# Mutations in a minibinder against shikimate kinase

This site on shikimate kinase from Balneolaceae presents a mixed chemical problem. Basic side chains lie near acidic ones and among nonpolar patches, so a binder must cover the surface without burying charges that lack a partner. The starting design is a 65-residue minibinder. All structures and changes in binding described here are computed from modelled interfaces rather than measured.

Target sequence: MNVNIKPIKQAVFLCGMMGSGKTTVGKELAKLLNVSFHDLDRLIEQRTGNSIPEIFKTEGEEAFRKIERETILDVTASLSGVIALGGGSLQNQHLTDHIKLNGWLVFIQTPIDDIAERLHRKDGRPMIAENSAEKSDLFDKISSLMEQRIPYYSQAHLTIKTGDLTPPKIAAVIVDKLAFYEQRHRS

Starting binder sequence: MSDNEYVVDMEVELPDGRVVEARVYRDADDDDLYWAVEVRADGTVDEDSYVAVSDLSDIPALLAN

The predicted pose of the binder on its target:
Amino acid sequence: MNVNIKPIKQAVFLCGMMGSGKTTVGKELAKLLNVSFHDLDRLIEQRTGNSIPEIFKTEGEEAFRKIERETILDVTASLSGVIALGGGSLQNQHLTDHIKLNGWLVFIQTPIDDIAERLHRKDGRPMIAENSAEKSDLFDKISSLMEQRIPYYSQAHLTIKTGDLTPPKIAAVIVDKLAFYEQRHRS
Amino acid sequence: MSDNEYVVDMEVELPDGRVVEARVYRDADDDDLYWAVEVRADGTVDEDSYVAVSDLSDIPALLAN
Repeated sequence: MNVNIKPIKQAVFLCGMMGSGKTTVGKELAKLLNVSFHDLDRLIEQRTGNSIPEIFKTEGEEAFRKIERETILDVTASLSGVIALGGGSLQNQHLTDHIKLNGWLVFIQTPIDDIAERLHRKDGRPMIAENSAEKSDLFDKISSLMEQRIPYYSQAHLTIKTGDLTPPKIAAVIVDKLAFYEQRHRS
Repeated sequence: MSDNEYVVDMEVELPDGRVVEARVYRDADDDDLYWAVEVRADGTVDEDSYVAVSDLSDIPALLAN
């Protein structure tokens, strides 16, 4: 396959659950596309000078959501690159529509079992607490969050099931699918 | 061993109406991952309440049980 990698004309947004690998995949994708990589939460913190938890504490959720929306609007107007969204960023239909009109939305779908395992290993609690009951409880919490978010994630232009693929291979698949999608559906 | 970074203590109202204090940490390796834990009235953390968080609005539901 002889493919010329060209600068994308629009931003590529990655969505998916925490622990899905969005950041790692996003960095690899940005390398392949020769564009910058950005994390939305870091952009918000850079714009405000405050951490997101501090914003929630001092100004509340409504203020945070306004800042989040304004940041996404600025990114779609002025930035070309790969942007990893926060896990809950798409819980607004208007924002989801705006992203899809102004860029590519790609859902990184990692099996819930894999997400639960990754987060369990990062938990840091003693190994004696490692048992099937704790892992099952984490799985249930992740499943419940996914159920709330799937109505938005499933609206992505592309869904990539990660399976056993490495982040570089996932990024390569995204490039191939975006190129194929543009050839078939672009007017 | 990498240590998560303490960020803030914040009050949250759980679905059952209890108001608890949640201690929030940023994950050492992942910028969009946080951890929250309930802080008891005596100032100690409830280690069994420790949960992964990607959106802080989810903390009440995640700490509930």

Each mutant carries one mutation in the binder and is compared with the current lead, initially the starting design.

## L56M

Binder L56, in the helix, rests against target I52, P53 and F56. Replacing it with methionine is predicted to be strongly beneficial, and the mutant becomes the current lead. M56 keeps target P53 and F56 but leaves I52, while binder M10 gains contact with target P53. The flexible, unbranched side chain may fit this nonpolar patch better, although the contacts alone do not explain so large a gain.

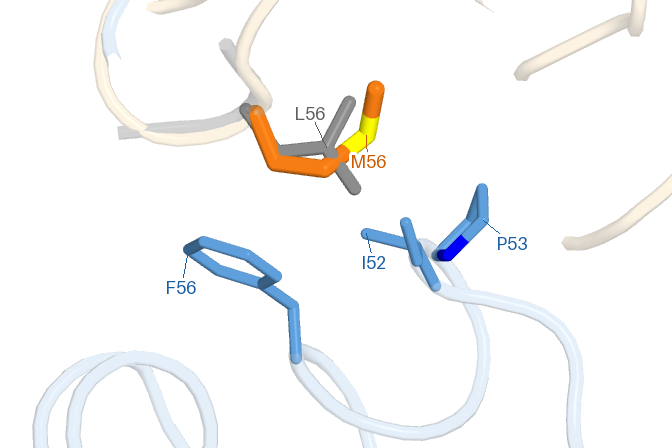
L56M beside target I52, P53 and F56, with the old side chain gray, the new one orange and target residues blue. Each close-up shows one of several predicted models, with close polar atoms joined by dashes; a bond that most other predictions lack is treated as absent in the text.

## N4K

Loop residue N4 of the binder has no persistent contact with the target. Lysine here is predicted to be neutral, and the lead is unchanged. K4 hydrogen-bonds to the backbone of target K122 and D123, but binder D31 now lies near the like-charged target D39, and binder M10 loses target P53. These changes may cancel.

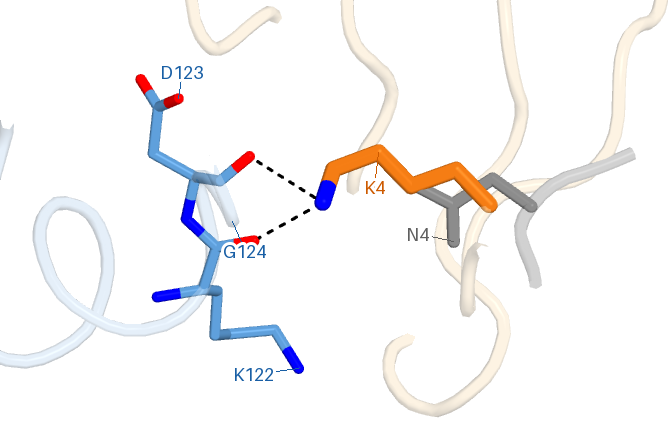
N4K with target K122, D123 and G124.

## M56E

This mutation puts glutamate in place of binder M56, which lies against target P53 and F56. The mutant is expected to be a much weaker binder, so methionine stays. E56 gives up the nonpolar patch for a salt bridge with target R65. The binder shifts, and its first strand rearranges its contacts around target P53 and K57. The ion pair apparently cannot replace the hydrophobic packing that leucine or methionine supplies.

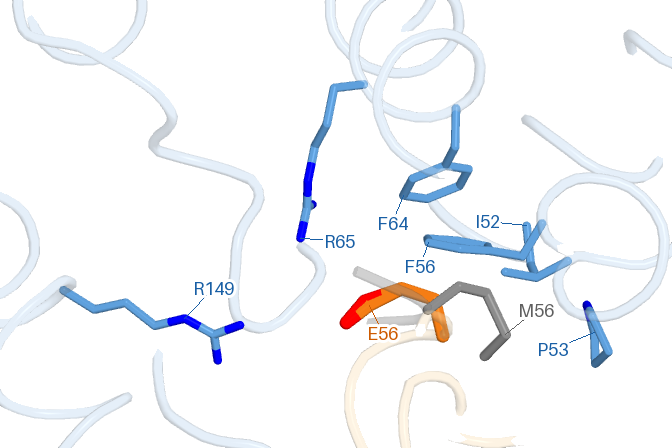
M56E with target P53, F56 and R65.

## L33E

Binder L33 sits in a loop, touching target M18, L119 and K122. Glutamate is predicted to be strongly deleterious and is not retained. E33 only grazes target K122, forms no salt bridge with it, and loses M18 and L119. Despite the nearby lysine, this position probably serves to cover nonpolar surface, a role poorly suited to a carboxylate.

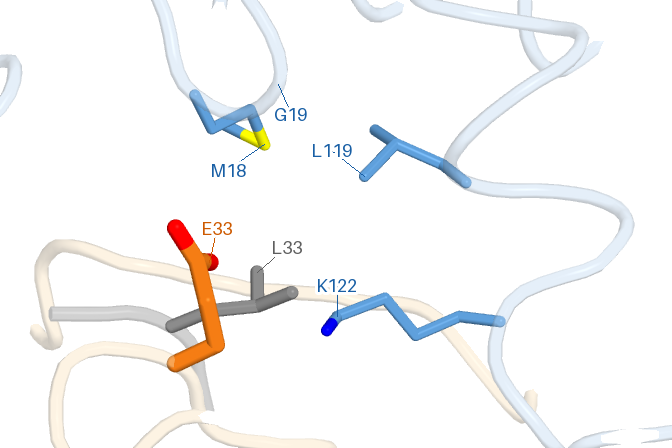
L33E with target M18, L119 and K122.

## S54Y

Binder S54, a small loop residue against target M18, becomes tyrosine. The change is expected to hurt considerably, and the lead keeps serine. Y54 reaches target L119 as well as M18, but binder L33 loses M18, and the salt bridges from binder D27 and D31 to target K122 and R42, respectively, disappear. The ring may crowd the neighboring binder loop, at a cost that new contacts elsewhere do not repay.

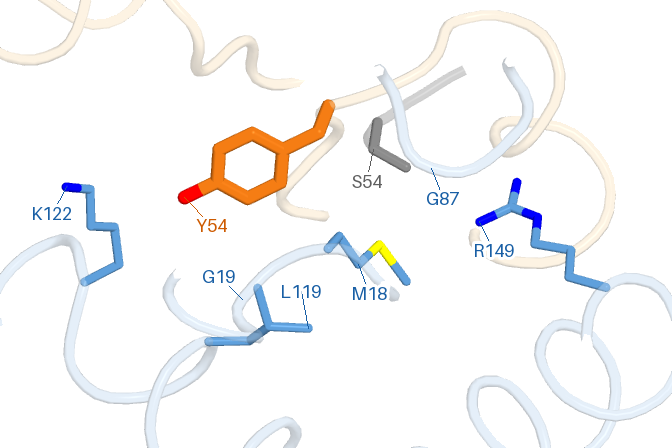
S54Y with target M18, L119 and K122.

## D58S

In the binder helix, D58 touches target L145 and forms a salt bridge with target R149. Serine is predicted to be highly deleterious, so aspartate remains. S58 still hydrogen-bonds to the arginine but no longer reaches the leucine. Although binder D55 now pairs with target R149, that seems a poor substitute for charge and packing at position 58.

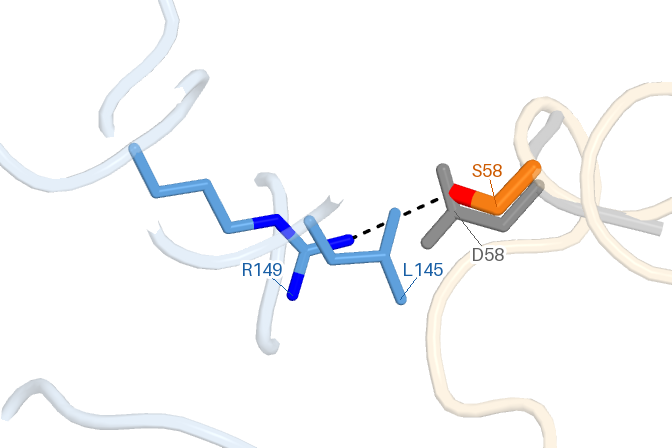
D58S with target L145 and R149.

## D55Y

Binder loop residue D55 forms a salt bridge with target R65 and lies against target G88. With tyrosine here, the design is expected to be a far weaker binder and is set aside. Y55 contacts target F64, E68 and G88, hydrogen-bonding to E68 and the G88 backbone. However, target R65 loses both the salt bridge and its hydrogen bond from binder S57. Satisfying this arginine probably matters more than enlarging the contact area.

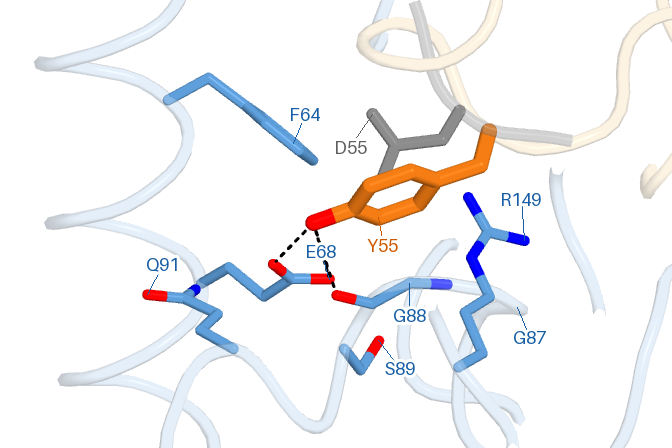
D55Y with target F64, E68 and G88.

## L62V

Binder L62, in the helix, leans on target K141 and L145 and makes a backbone hydrogen bond to K141. Shortening it to valine is expected to hurt, and leucine stays. The hydrogen bond survives, but the side-chain packing does not. Valine likely lacks the reach, and its beta branching is also less suited to a helix.

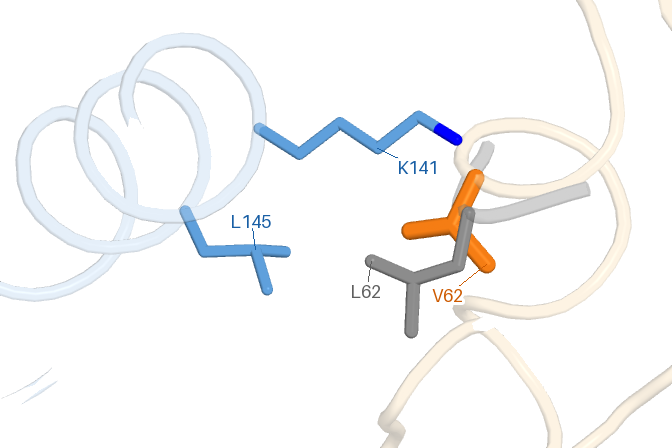
L62V with target K141 and L145.

## D32E

Binder D32, in a loop, pairs with target K22 while sitting close to the acidic target D39. Lengthening it to glutamate is predicted to be neutral, and the mutation is not carried forward. E32 keeps both the attraction and the repulsion, suggesting that this position tolerates either length of acid.

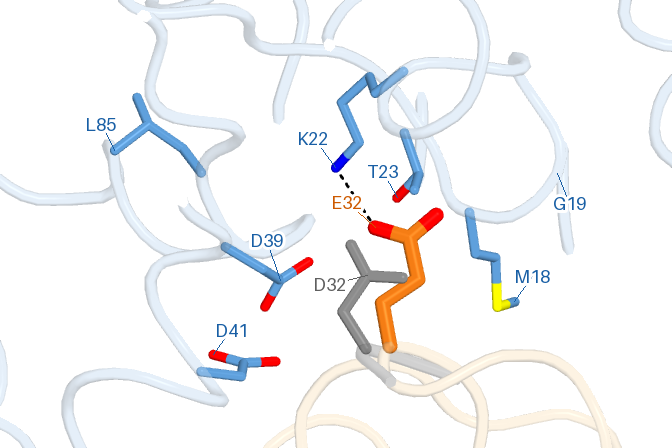
D32E with target K22, D39 and D41.

## A52P

Binder A52, on the fourth strand, touches target M18 and L119. Proline is predicted to be beneficial, and this mutant, which also carries M56, becomes the current lead. P52 preserves those contacts and adds target L138. Its compact nonpolar ring plausibly fills more of the hydrophobic patch and may also restrain the backbone.

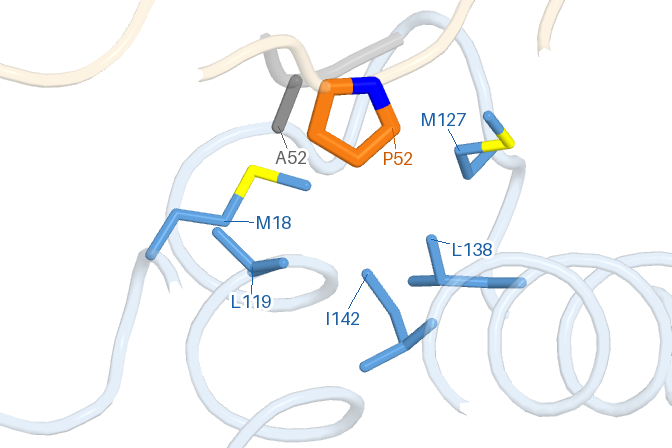
A52P with target M18, L119 and L138.

## Y50L

Binder Y50 lies in a loop and only brushes target D123. Leucine is expected neither to help nor to hurt, so the lead retains tyrosine. L50 makes a similarly marginal contact, now with target I128. Neither side chain appears to contribute much in this setting.

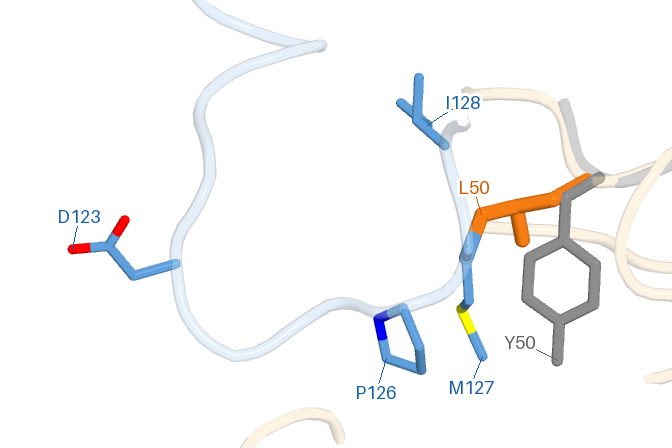
Y50L with target D123 and I128.

## P52K

Lysine replaces binder P52, which nestles against target M18, L119 and L138. A much weaker binder is expected, and proline is kept. K52 holds only target L119, the binder shifts on the surface, and binder D27 loses its salt bridge to target K122. A long, charged side chain seems ill matched to a patch that accepts compact, nonpolar alanine and proline.

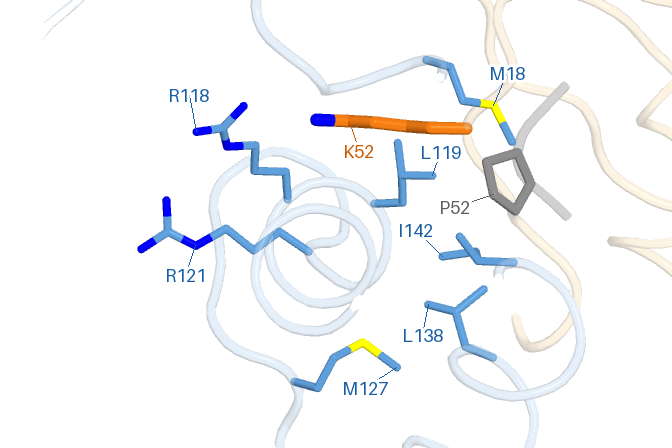
P52K with target M18, L119 and L138.

## R26G

On the binder's second strand, R26 forms a salt bridge with target E45. Mutation to glycine is predicted to be deleterious, leaving the lead as it is. G26 makes no lasting contact with the target. The missing ion pair is the simplest explanation, though glycine may also loosen the strand.

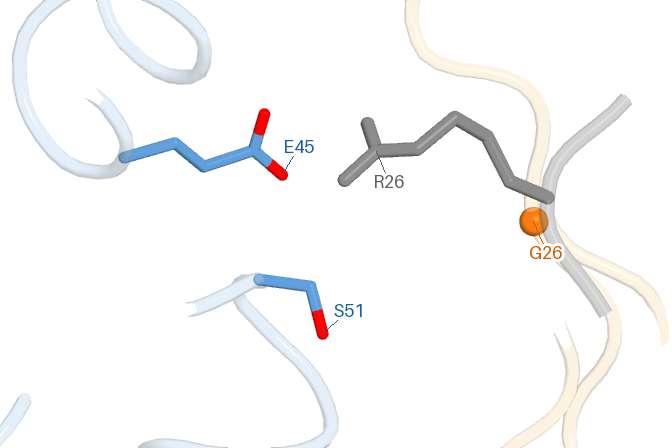
R26G with target E45 and S51.

## D55E

Binder D55, paired with target R65 and touching target G88, becomes glutamate. This mutation is expected to hurt and is dropped. E55 keeps the salt bridge but leaves the glycine and approaches the like-charged target E61, while binder S57 loses its hydrogen bond to target R65. Retaining the charge may explain why the penalty is smaller than for tyrosine, but aspartate appears to place that charge better.

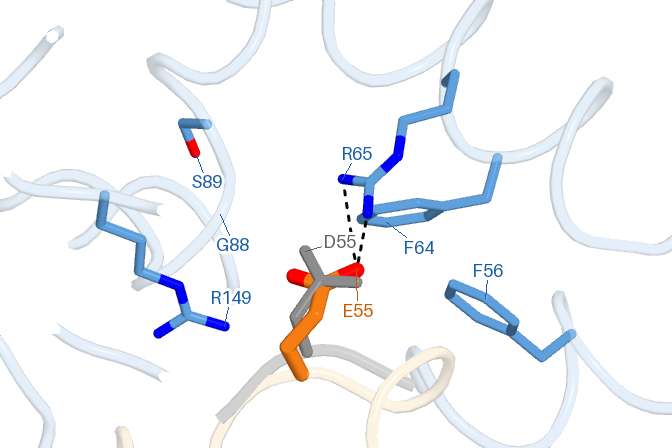
D55E with target R65 and G88.

## V8S

Binder V8, on the first strand, lies against target P53 and K57. The serine mutant is expected to be a weaker binder, so valine remains. S8 only skims target P53, E54 and K57. Target K57 also loses its backbone hydrogen bond with binder D9 and its contact with binder M10. Valine probably helps seat this whole stretch of strand.

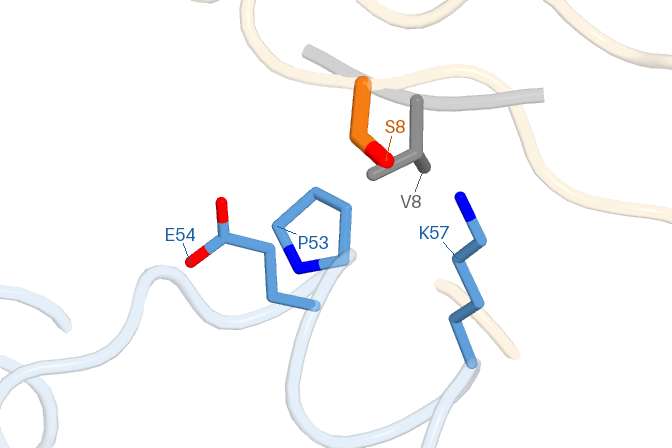
V8S with target P53, E54 and K57.

## S54D

In the current lead, binder S54 touches target M18 and hydrogen-bonds to target R149. Aspartate is expected to help, and the mutant becomes the lead. D54 forms a salt bridge with the arginine, hydrogen-bonds to the backbone of target M18, and fits against both M18 and target G87. Unlike tyrosine, it seems small enough for the space while adding a complementary charge.

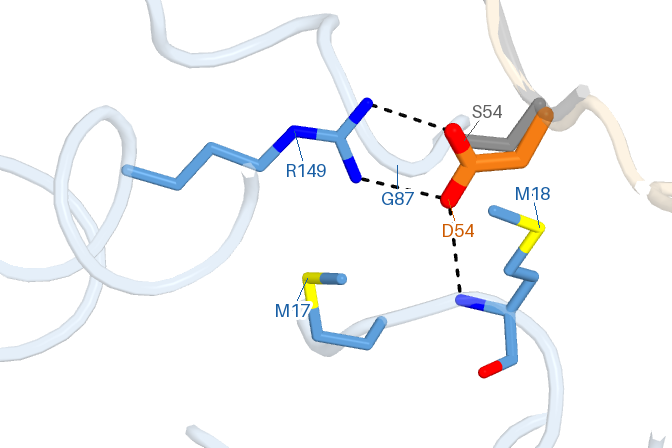
S54D with target M18, G87 and R149.

## A64S

Binder A64, in the C-terminal loop, makes only glancing contact with target K141. Serine is predicted to be neutral, and alanine is retained. S64 stays just as peripheral, so its hydroxyl probably has little to engage.

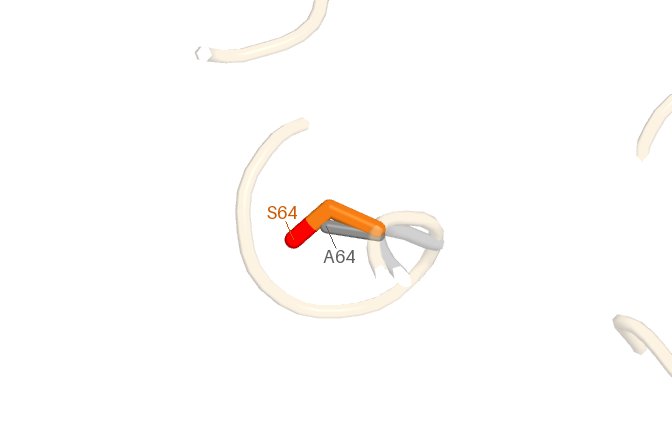
A64S, with no target residue near enough to be drawn.

## The final design

The best design combines L56M, A52P and S54D. It is expected to be a much stronger binder than the starting design, and its interface is predicted with confidence.

Final binder sequence: MSDNEYVVDMEVELPDGRVVEARVYRDADDDDLYWAVEVRADGTVDEDSYVPVDDMSDIPALLAN

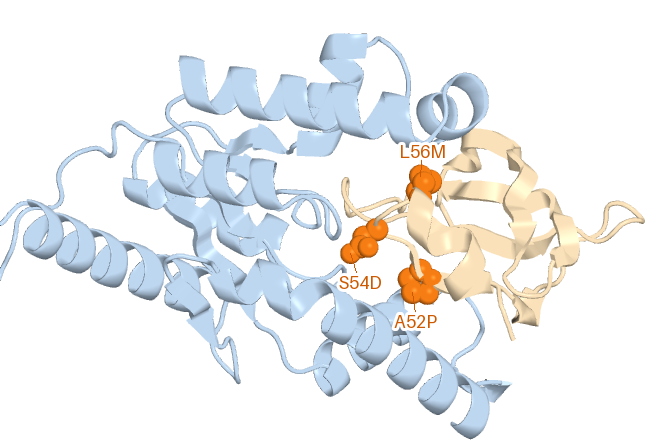
The final complex, with the target pale blue, the binder pale orange and the side chains changed by L56M, A52P and S54D as orange spheres.

## What this target wants from a binder

The predictions favor nonpolar side chains on the target's hydrophobic patches. Target P53 and F56 are best served by methionine at binder position 56, with binder V8 alongside on target P53 and K57. Target M18 and L119 favor leucine at binder position 33 and compact proline at 52, which also reaches target L138. At binder position 62, leucine is preferred to the shorter valine.

Around these patches, the predictions favor well-placed charges: binder D54 and D58 for target R149, binder D55 for target R65, and binder R26 for target E45. Acid length matters at binder position 55, whereas position 32 accepts either aspartate or glutamate. The substitutions tried at binder positions 4, 50 and 64 make little predicted difference.

The changes to avoid are charged residues at binder positions 33, 52 and 56, bulky rings at 54 and 55, and smaller side chains that give up packing or salt bridges at 8, 26, 58 and 62. In these models, added contacts are most useful when they suit the local chemistry and leave neighboring interactions intact.